The target was a DUF3168 domain-containing protein from Candidatus Omnitrophota: MTVRESILENVKTTLEAISIANGYHNDIASVQRWRQSGNSLVLIPCIVINAGPEEKEPVPNPFTTCKFTVYLDVWTRQAQDDPQPTDALLNSLLGDIEKSLMVDYTRGGFAKDTNIKSNVLFETLEGQPQAGIIIELEIFYQHKQNDPEISG

The starting design was a 93-residue minibinder: SEEEEKKKRRKRIRRIAKKFLEILRKNKKGSLTDEQREEFKEFLEELRENKIFEESFIDLLLKALSKPNKPLTSFENHLIIALLEFIILAYSN

Predicted complex (target, then binder):
Amino acid sequence: MTVRESILENVKTTLEAISIANGYHNDIASVQRWRQSGNSLVLIPCIVINAGPEEKEPVPNPFTTCKFTVYLDVWTRQAQDDPQPTDALLNSLLGDIEKSLMVDYTRGGFAKDTNIKSNVLFETLEGQPQAGIIIELEIFYQHKQNDPEISG
Amino acid sequence: SEEEEKKKRRKRIRRIAKKFLEILRKNKKGSLTDEQREEFKEFLEELRENKIFEESFIDLLLKALSKPNKPLTSFENHLIIALLEFIILAYSN
Repeated sequence: MTVRESILENVKTTLEAISIANGYHNDIASVQRWRQSGNSLVLIPCIVINAGPEEKEPVPNPFTTCKFTVYLDVWTRQAQDDPQPTDALLNSLLGDIEKSLMVDYTRGGFAKDTNIKSNVLFETLEGQPQAGIIIELEIFYQHKQNDPEISG
Repeated sequence: SEEEEKKKRRKRIRRIAKKFLEILRKNKKGSLTDEQREEFKEFLEELRENKIFEESFIDLLLKALSKPNKPLTSFENHLIIALLEFIILAYSN
């Protein structure tokens, strides 16, 4: 298993732990890695994890330093009888996601750092009302120059 | 009727969204030709005119598509893909 793969699984399990029972403000119903072919987003709120581009640079002591971009697509739906503004709901979800990811910014020891770089909030206004957040992460890690399965 | 016109518009918008999603997925870097780029900007204006999405999100995408001599960043491409996926789901039966 590559260090990159271990990082992605850590992100998944970290986000899956977001619940009111664990001291957060929201329950995340499902977390998926890359949108699976033929699957619908049935369980809301949902987070889809997408691998983005990765930049690598060799460093001394034969390692490679990697800046790994990861996108999180957060999807939710506001209940018809919920009087709070939609942006308040989205900000609450964003806060839980950011807090969860920063509990262990080392991704279980596979990474050196997790940077929550940016986010964009959006809302559909027609059809079935849905709202979402797109989050850009940068995860910094190292592996042996010629072996991406060995952490540096 | 007004309801029939809304149904026709939704079907067309969903079809256009599926077309662009397919184009972007075939091109691994999410590139659009200049012609497709202009067609997509017209699509975004239609979404704004019909109030399908909150305007600030559409404006962000329109600004990204209007940058002279600059390809879309990986994040901007991802935002477009996310928009298209949400449209397809929002207009599903």

The site lay mainly on the target's strands, where Tyr71, Trp75, Val120, Phe122 and Ile134 offered a hydrophobic surface, with Asp73 among them and Arg35 and Glu126 on neighbouring loops. The binder covered it with its fourth helix and Phe57 of its third, while a binder loop made backbone hydrogen bonds to target Glu123 and Leu125. All structures and binding effects described here were computed and would need confirming by experiment.

In the first round, with Phe53Ile + Phe75Trp, the modelled association with the target seemed to improve. Binder Trp75 kept the phenylalanine's contacts with target Tyr71, Val120, Ile134 and Glu136, and its larger ring also reached Ser118, Asn119 and Ile135. In the binder's loop, Ile53 gave up packing against target Phe122 and Thr124. The wider aromatic footprint was the likelier benefit, although neither replacement was tested alone. Both were carried forward.

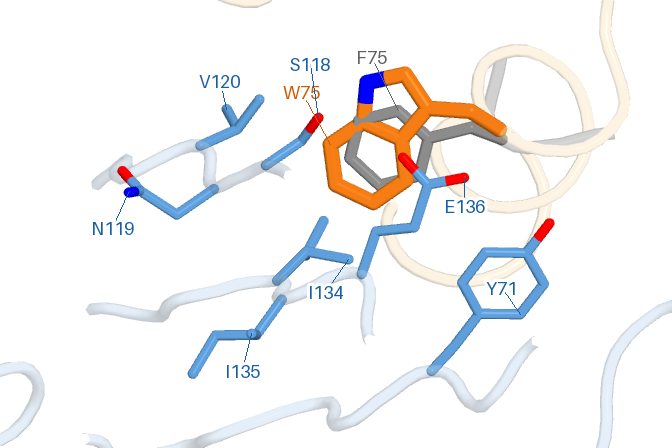
Phe75Trp near target Tyr71, Ser118, Asn119 and Ile134, with the old side chain gray, the new one orange and target residues blue. These views use one predicted model apiece and draw its polar contacts as dashes; the discussion ignores those that don't recur across predictions.

With Arg10Leu + Leu21His + Arg25Lys + Phe57Asn, the binder was expected to bind about as tightly as the best design so far. Leu10 lost the salt bridge to target Glu126, but binder Lys6 formed one instead. Asn57 traded packing on target Val120 for hydrogen bonds to the backbone of Leu121 and Glu123, which may have compensated. Binder positions 21 and 25 made no lasting contact. Nothing was kept.

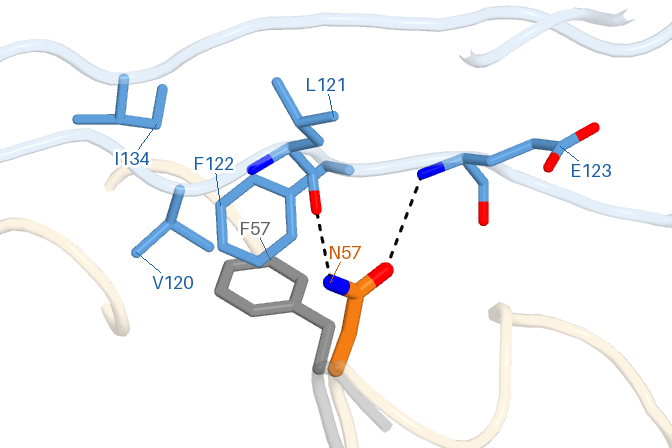
Phe57Asn beside target Val120, Leu121, Phe122 and Glu123.

Next, Glu54Asp + Ser74Pro + Leu89Phe + Ala90Leu raised predicted binding. The shorter Asp54 kept its backbone pairing with target Glu123, added another hydrogen bond to that backbone and packed against Phe122. Pro74 stayed against target Pro53 despite losing a hydrogen bond to Tyr71. Phe89 lay against target Ile44 and Trp75, while Leu90 covered Thr124 and Gln130, where alanine had hardly reached. Greater burial plausibly helped, but the credit belonged to the group, which joined the best design so far.

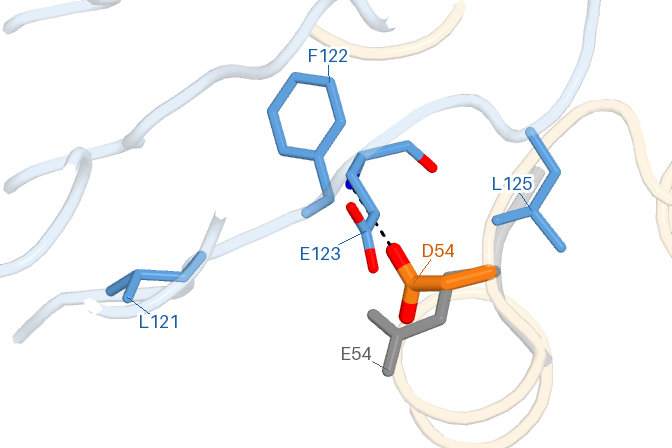
Glu54Asp with target Leu121, Phe122, Glu123 and Leu125.

Ile52Val + Phe57Leu + His78Tyr + Ile88Val was a probable wash in the prediction and was set aside. Tyr78 preserved the hydrogen bond to target Asp73, added one to Asn50 and reached Ile134. Against that, Val52 lost the backbone bond to target Leu125, and Leu57 held only Phe122, letting go of Val120 and Ile134. Binder position 88 stayed clear of the target. Gains and losses may have cancelled.

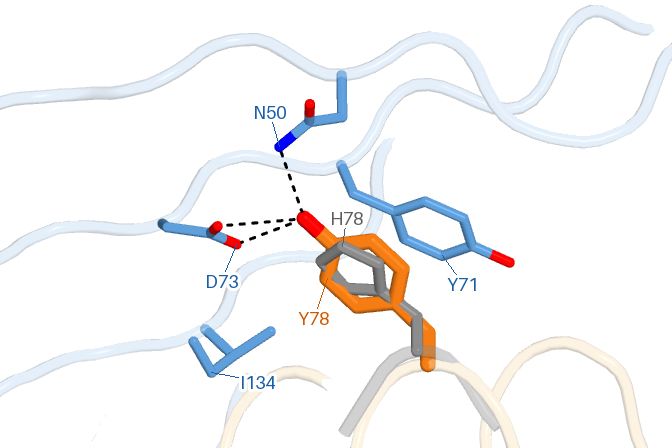
His78Tyr among target Asn50, Tyr71, Asp73 and Ile134.

With Glu5Lys + Arg10Gln, the computed association seemed to hold, and the pair was not adopted. Binder position 5 had no stable contact either way. Gln10 gave up the salt bridge to target Glu126, and binder Tyr91 lost its hydrogen bond to the same residue. These links appeared dispensable, perhaps because water competes well for polar groups at an interface's rim.

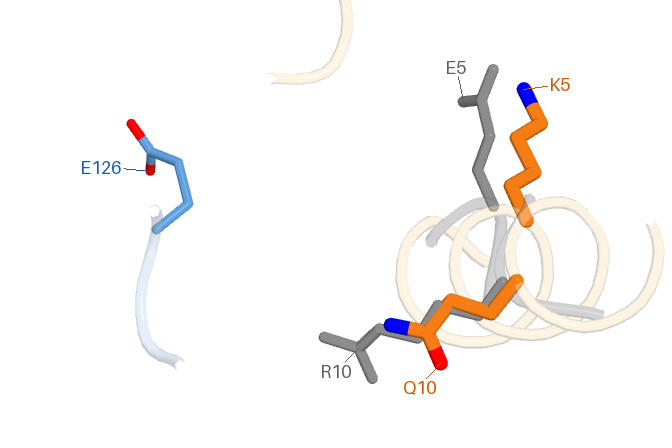
Arg10Gln and Glu5Lys, shown with target Glu126.

With Ile53Val + His78Glu, the binder was expected to bind less tightly, so both were dropped. Binder position 53 only grazed the target with either side chain. Glu78 gained a salt bridge to target Arg35, but lost the packing on Asn50 and replaced a hydrogen bond to Asp73 with a close approach of two negative charges. That repulsion was the likeliest cost, since histidine and tyrosine could both donate a hydrogen bond there.

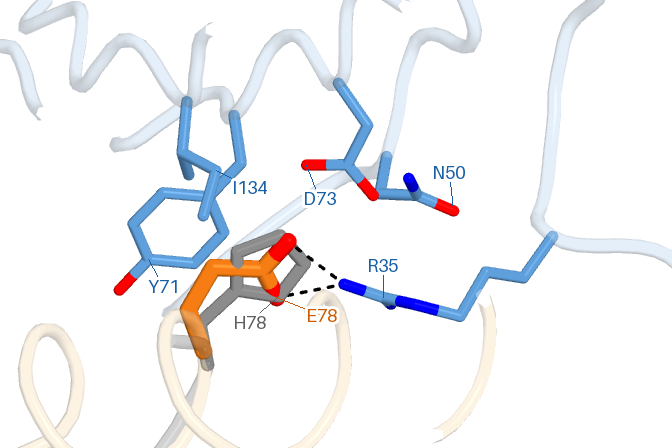
His78Glu with target Arg35, Asn50, Tyr71 and Asp73.

In the following round, Arg10Lys + Ala82Lys lowered predicted binding sharply and was discarded. Lys10 lost the bridge to target Glu126, a loss tolerated earlier, so suspicion fell on position 82. Alanine had sat against target Ile134, and lysine kept that contact while forming a salt bridge with Asp73. Fitting a long, charged side chain into that space probably cost more than the bridge returned.

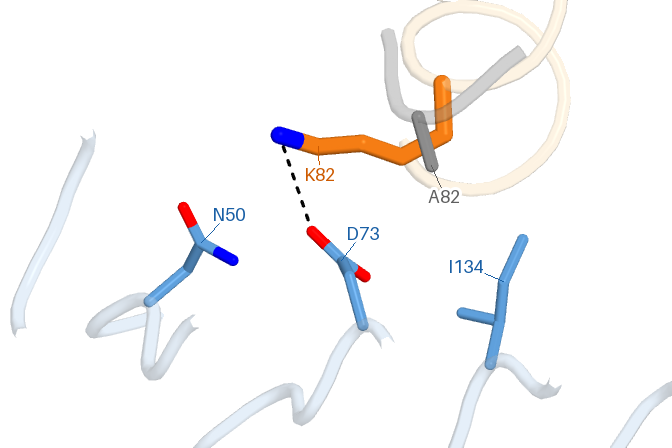
Ala82Lys next to target Asn50, Asp73 and Ile134.

For Phe57Tyr + Leu79Ile + Glu85Met + Phe86Trp, the prediction was a probable large impairment. Trp86 reached target Glu123 but left Trp75 and Gln130, while Tyr57 bonded to the backbone of Leu121 and left Phe122 and Ile134. Ile79 kept the leucine's contacts, and Met85 removed a negative charge near target Asp73. The bulkier rings may have fitted poorly, though the causes could not be separated. None was retained.

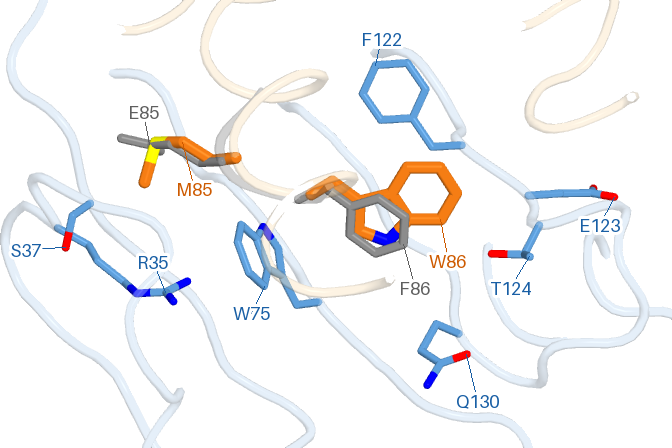
Phe86Trp and Glu85Met with target Arg35, Trp75, Phe122 and Gln130.

With Asp54Tyr + Glu85Ile, the modelled association appeared unchanged, as did the best design so far. Tyr54 lost the hydrogen bonds to target Glu123 but packed against it and Leu125. Ile85 kept contact with target Trp75, left Arg35 and removed the like-charge pairing with Asp73. New packing and relief from repulsion may have offset the missing bonds.

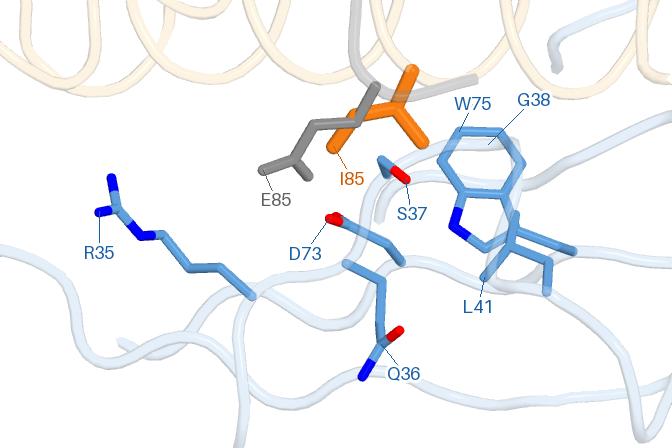
Asp54Tyr's companion replacement, Glu85Ile, with target Arg35, Asp73 and Trp75.

With Asp54Glu + Phe57Met, weaker binding was expected. Glu54 kept the backbone pairing with target Glu123 but lost the extra hydrogen bond and the contact with Phe122. Met57 touched only target Phe122, leaving Val120 and Ile134. Similar losses had been absorbed in other rounds, so here they may simply have lacked compensation. The pair was rejected.

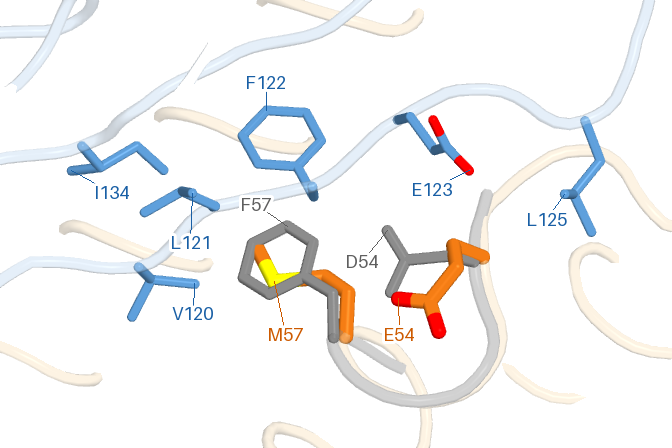
Asp54Glu and Phe57Met alongside target Val120, Phe122, Glu123 and Ile134.

Then Lys51Phe + Pro74Ala + Leu79Phe + Leu90Val reduced computed binding and was not kept. Phe51 loosened from target Leu125, Ala74 lost the backbone bond to Tyr71, and Phe79 shifted from Val120 to Phe122. Val90 added a contact with target Gln128 and a backbone bond to Gln130. Binder Asp54, though unchanged, lost its bonds to target Glu123, suggesting that the loop had been displaced.

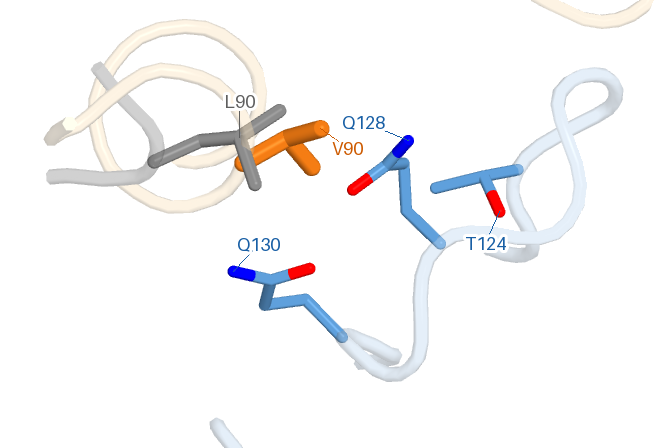
Leu90Val with target Thr124, Gln128 and Gln130.

Arg10His + Ile52Tyr + Trp75His + Glu85Val was modelled as a probable major impairment and was discarded. Binder His75 retained only target Tyr71 and Glu136, surrendering Ser118, Asn119, Ile134 and Ile135. Tyr52 lost the backbone bond to target Leu125, and neither His10 nor Val85 held a contact. A smaller, more polar ring at position 75 plausibly hurt, amid several other losses.

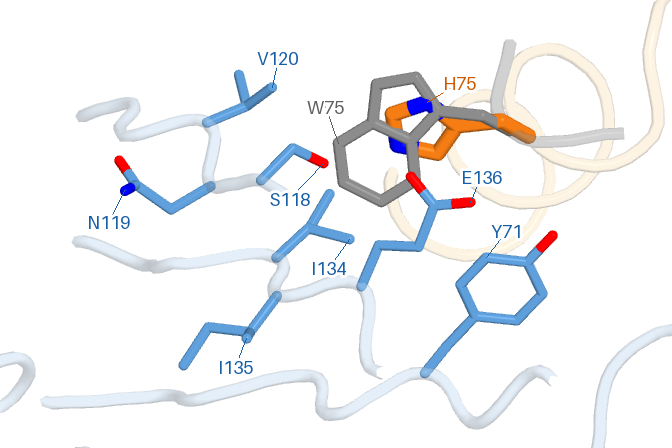
Trp75His with target Tyr71, Ser118, Asn119, Ile134 and Glu136.

With Ile53Val + Trp75Leu + Leu79Lys + Leu90Lys, the predicted association seemed to hold, without displacing the best design so far. Leu75 shed the same packing as histidine had, but made a backbone bond to target Tyr71, so a large ring was not essential. Lys79 still lay against target Val120 and Ile134, presumably through its hydrocarbon stem, and Val53 remained peripheral. Lys90 hydrogen-bonded to target Thr124 and the backbone of Glu126 and Gln128, possibly making up the difference.

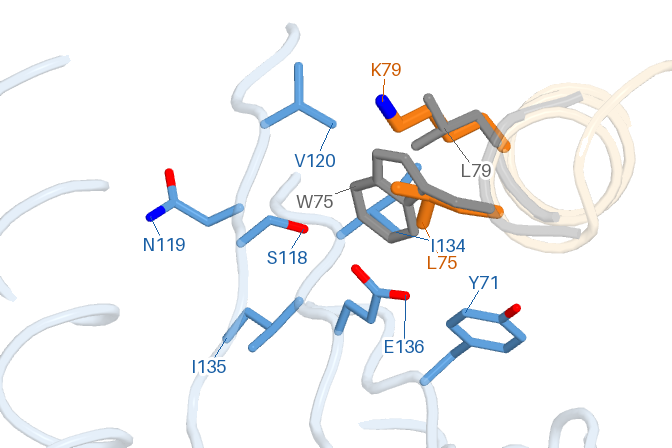
Trp75Leu and Leu79Lys with target Tyr71, Val120, Ile134 and Glu136.

With Arg10Tyr + Leu60Arg + Trp75His + Phe86Tyr, the binder was expected to bind far less tightly, and the set was dropped. His75 again had the reduced footprint. Tyr86 gained hydrogen bonds to the backbone of target Gln130 and Ala131 but left Thr124. Tyr10 lost the bridge to target Glu126, and Arg60, like leucine, only brushed Val120. Histidine's recurrence made it a suspect, although the added hydroxyl at position 86 could also have contributed.

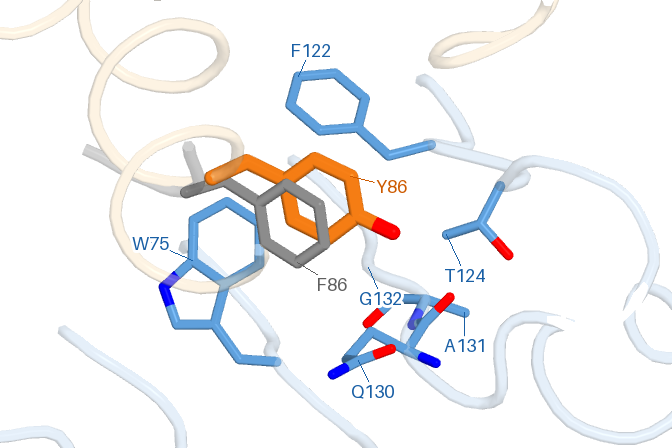
Phe86Tyr among target Trp75, Phe122, Thr124, Gln130 and Ala131.

Next, Ile53His + Phe57Ile + Phe86Ser + Tyr91Thr cut predicted binding steeply and was rejected. Ser86 still neighboured target Trp75, Phe122 and Thr124, but lost Gln130 and offered little nonpolar surface, probably leaving the patch underfilled. Ile57 lost target Ile134, and Thr91 exchanged a hydrogen bond to Glu126 for packing on Leu125. New contacts from His53 to target Phe122 and Thr124 did not rescue the set.

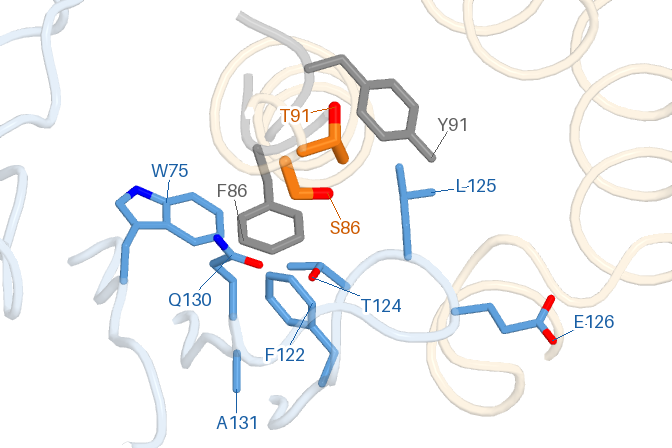
Phe86Ser and Tyr91Thr with target Trp75, Phe122, Leu125 and Glu126.

Phe57Gln + Phe89Val amounted to a probable severe impairment in the model and was not adopted. Gln57 bonded to the backbone of target Leu121 but left Val120 and Ile134. Val89 touched target Leu41 instead of Ile44 and Trp75, and binder Phe86 came away from target Phe122. Because asparagine at position 57 had been tolerated, polarity alone seemed an inadequate explanation, and thinning both hydrophobic contacts together was more plausible.

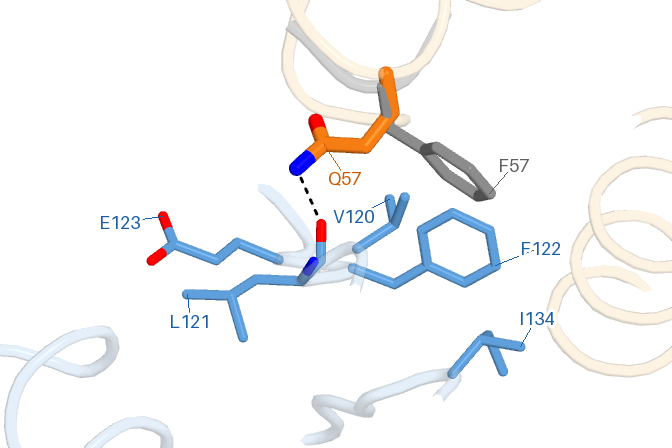
Phe57Gln near target Val120, Leu121, Phe122 and Ile134.

The best design overall came from the third round and carried Phe53Ile + Glu54Asp + Ser74Pro + Phe75Trp + Leu89Phe + Ala90Leu. It was predicted to bind far better than the start, with a confidently modelled interface: SEEEEKKKRRKRIRRIAKKFLEILRKNKKGSLTDEQREEFKEFLEELRENKIIDESFIDLLLKALSKPNKPLTPWENHLIIALLEFIIFLYSN

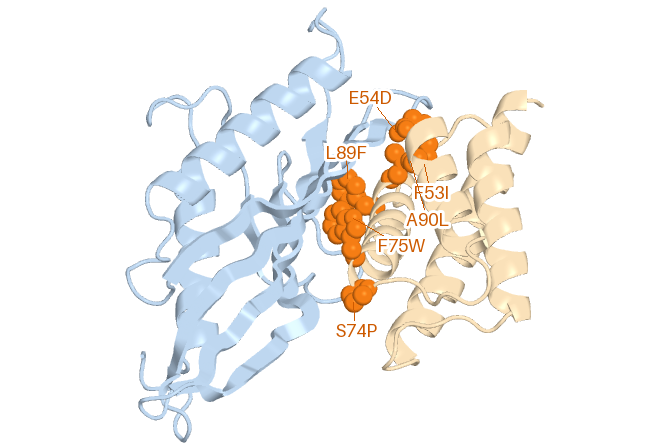
The final complex, with the target pale blue, the binder pale orange and side chains differing from the start as orange spheres.

The predictions favored broad hydrophobic coverage of this target's strands. Binder Phe57 and Leu79 covered target Val120 and Ile134, Phe86 spanned Trp75 and Phe122, and Phe89 and Leu90 extended the patch to Ile44 and Gln130. Every set that replaced binder Phe86 fared far worse, although it never changed alone. Binder position 75, against target Tyr71, suited tryptophan and tolerated leucine in one combination. Position 78 suited a hydrogen-bond donor for target Asp73, and position 82 appeared to need a small side chain. The binder's loop paired with the backbone of target Glu123 and Leu125, with Asp54 a good but replaceable fit, while the salt bridge to target Glu126 seemed optional.

On the binder, the predictions argued against histidine at 75, an acid at 78, lysine at 82 and shrinking the aromatic residues at 57 and 89 together. New salt bridges or hydrogen bonds did not reliably pay for disturbed packing.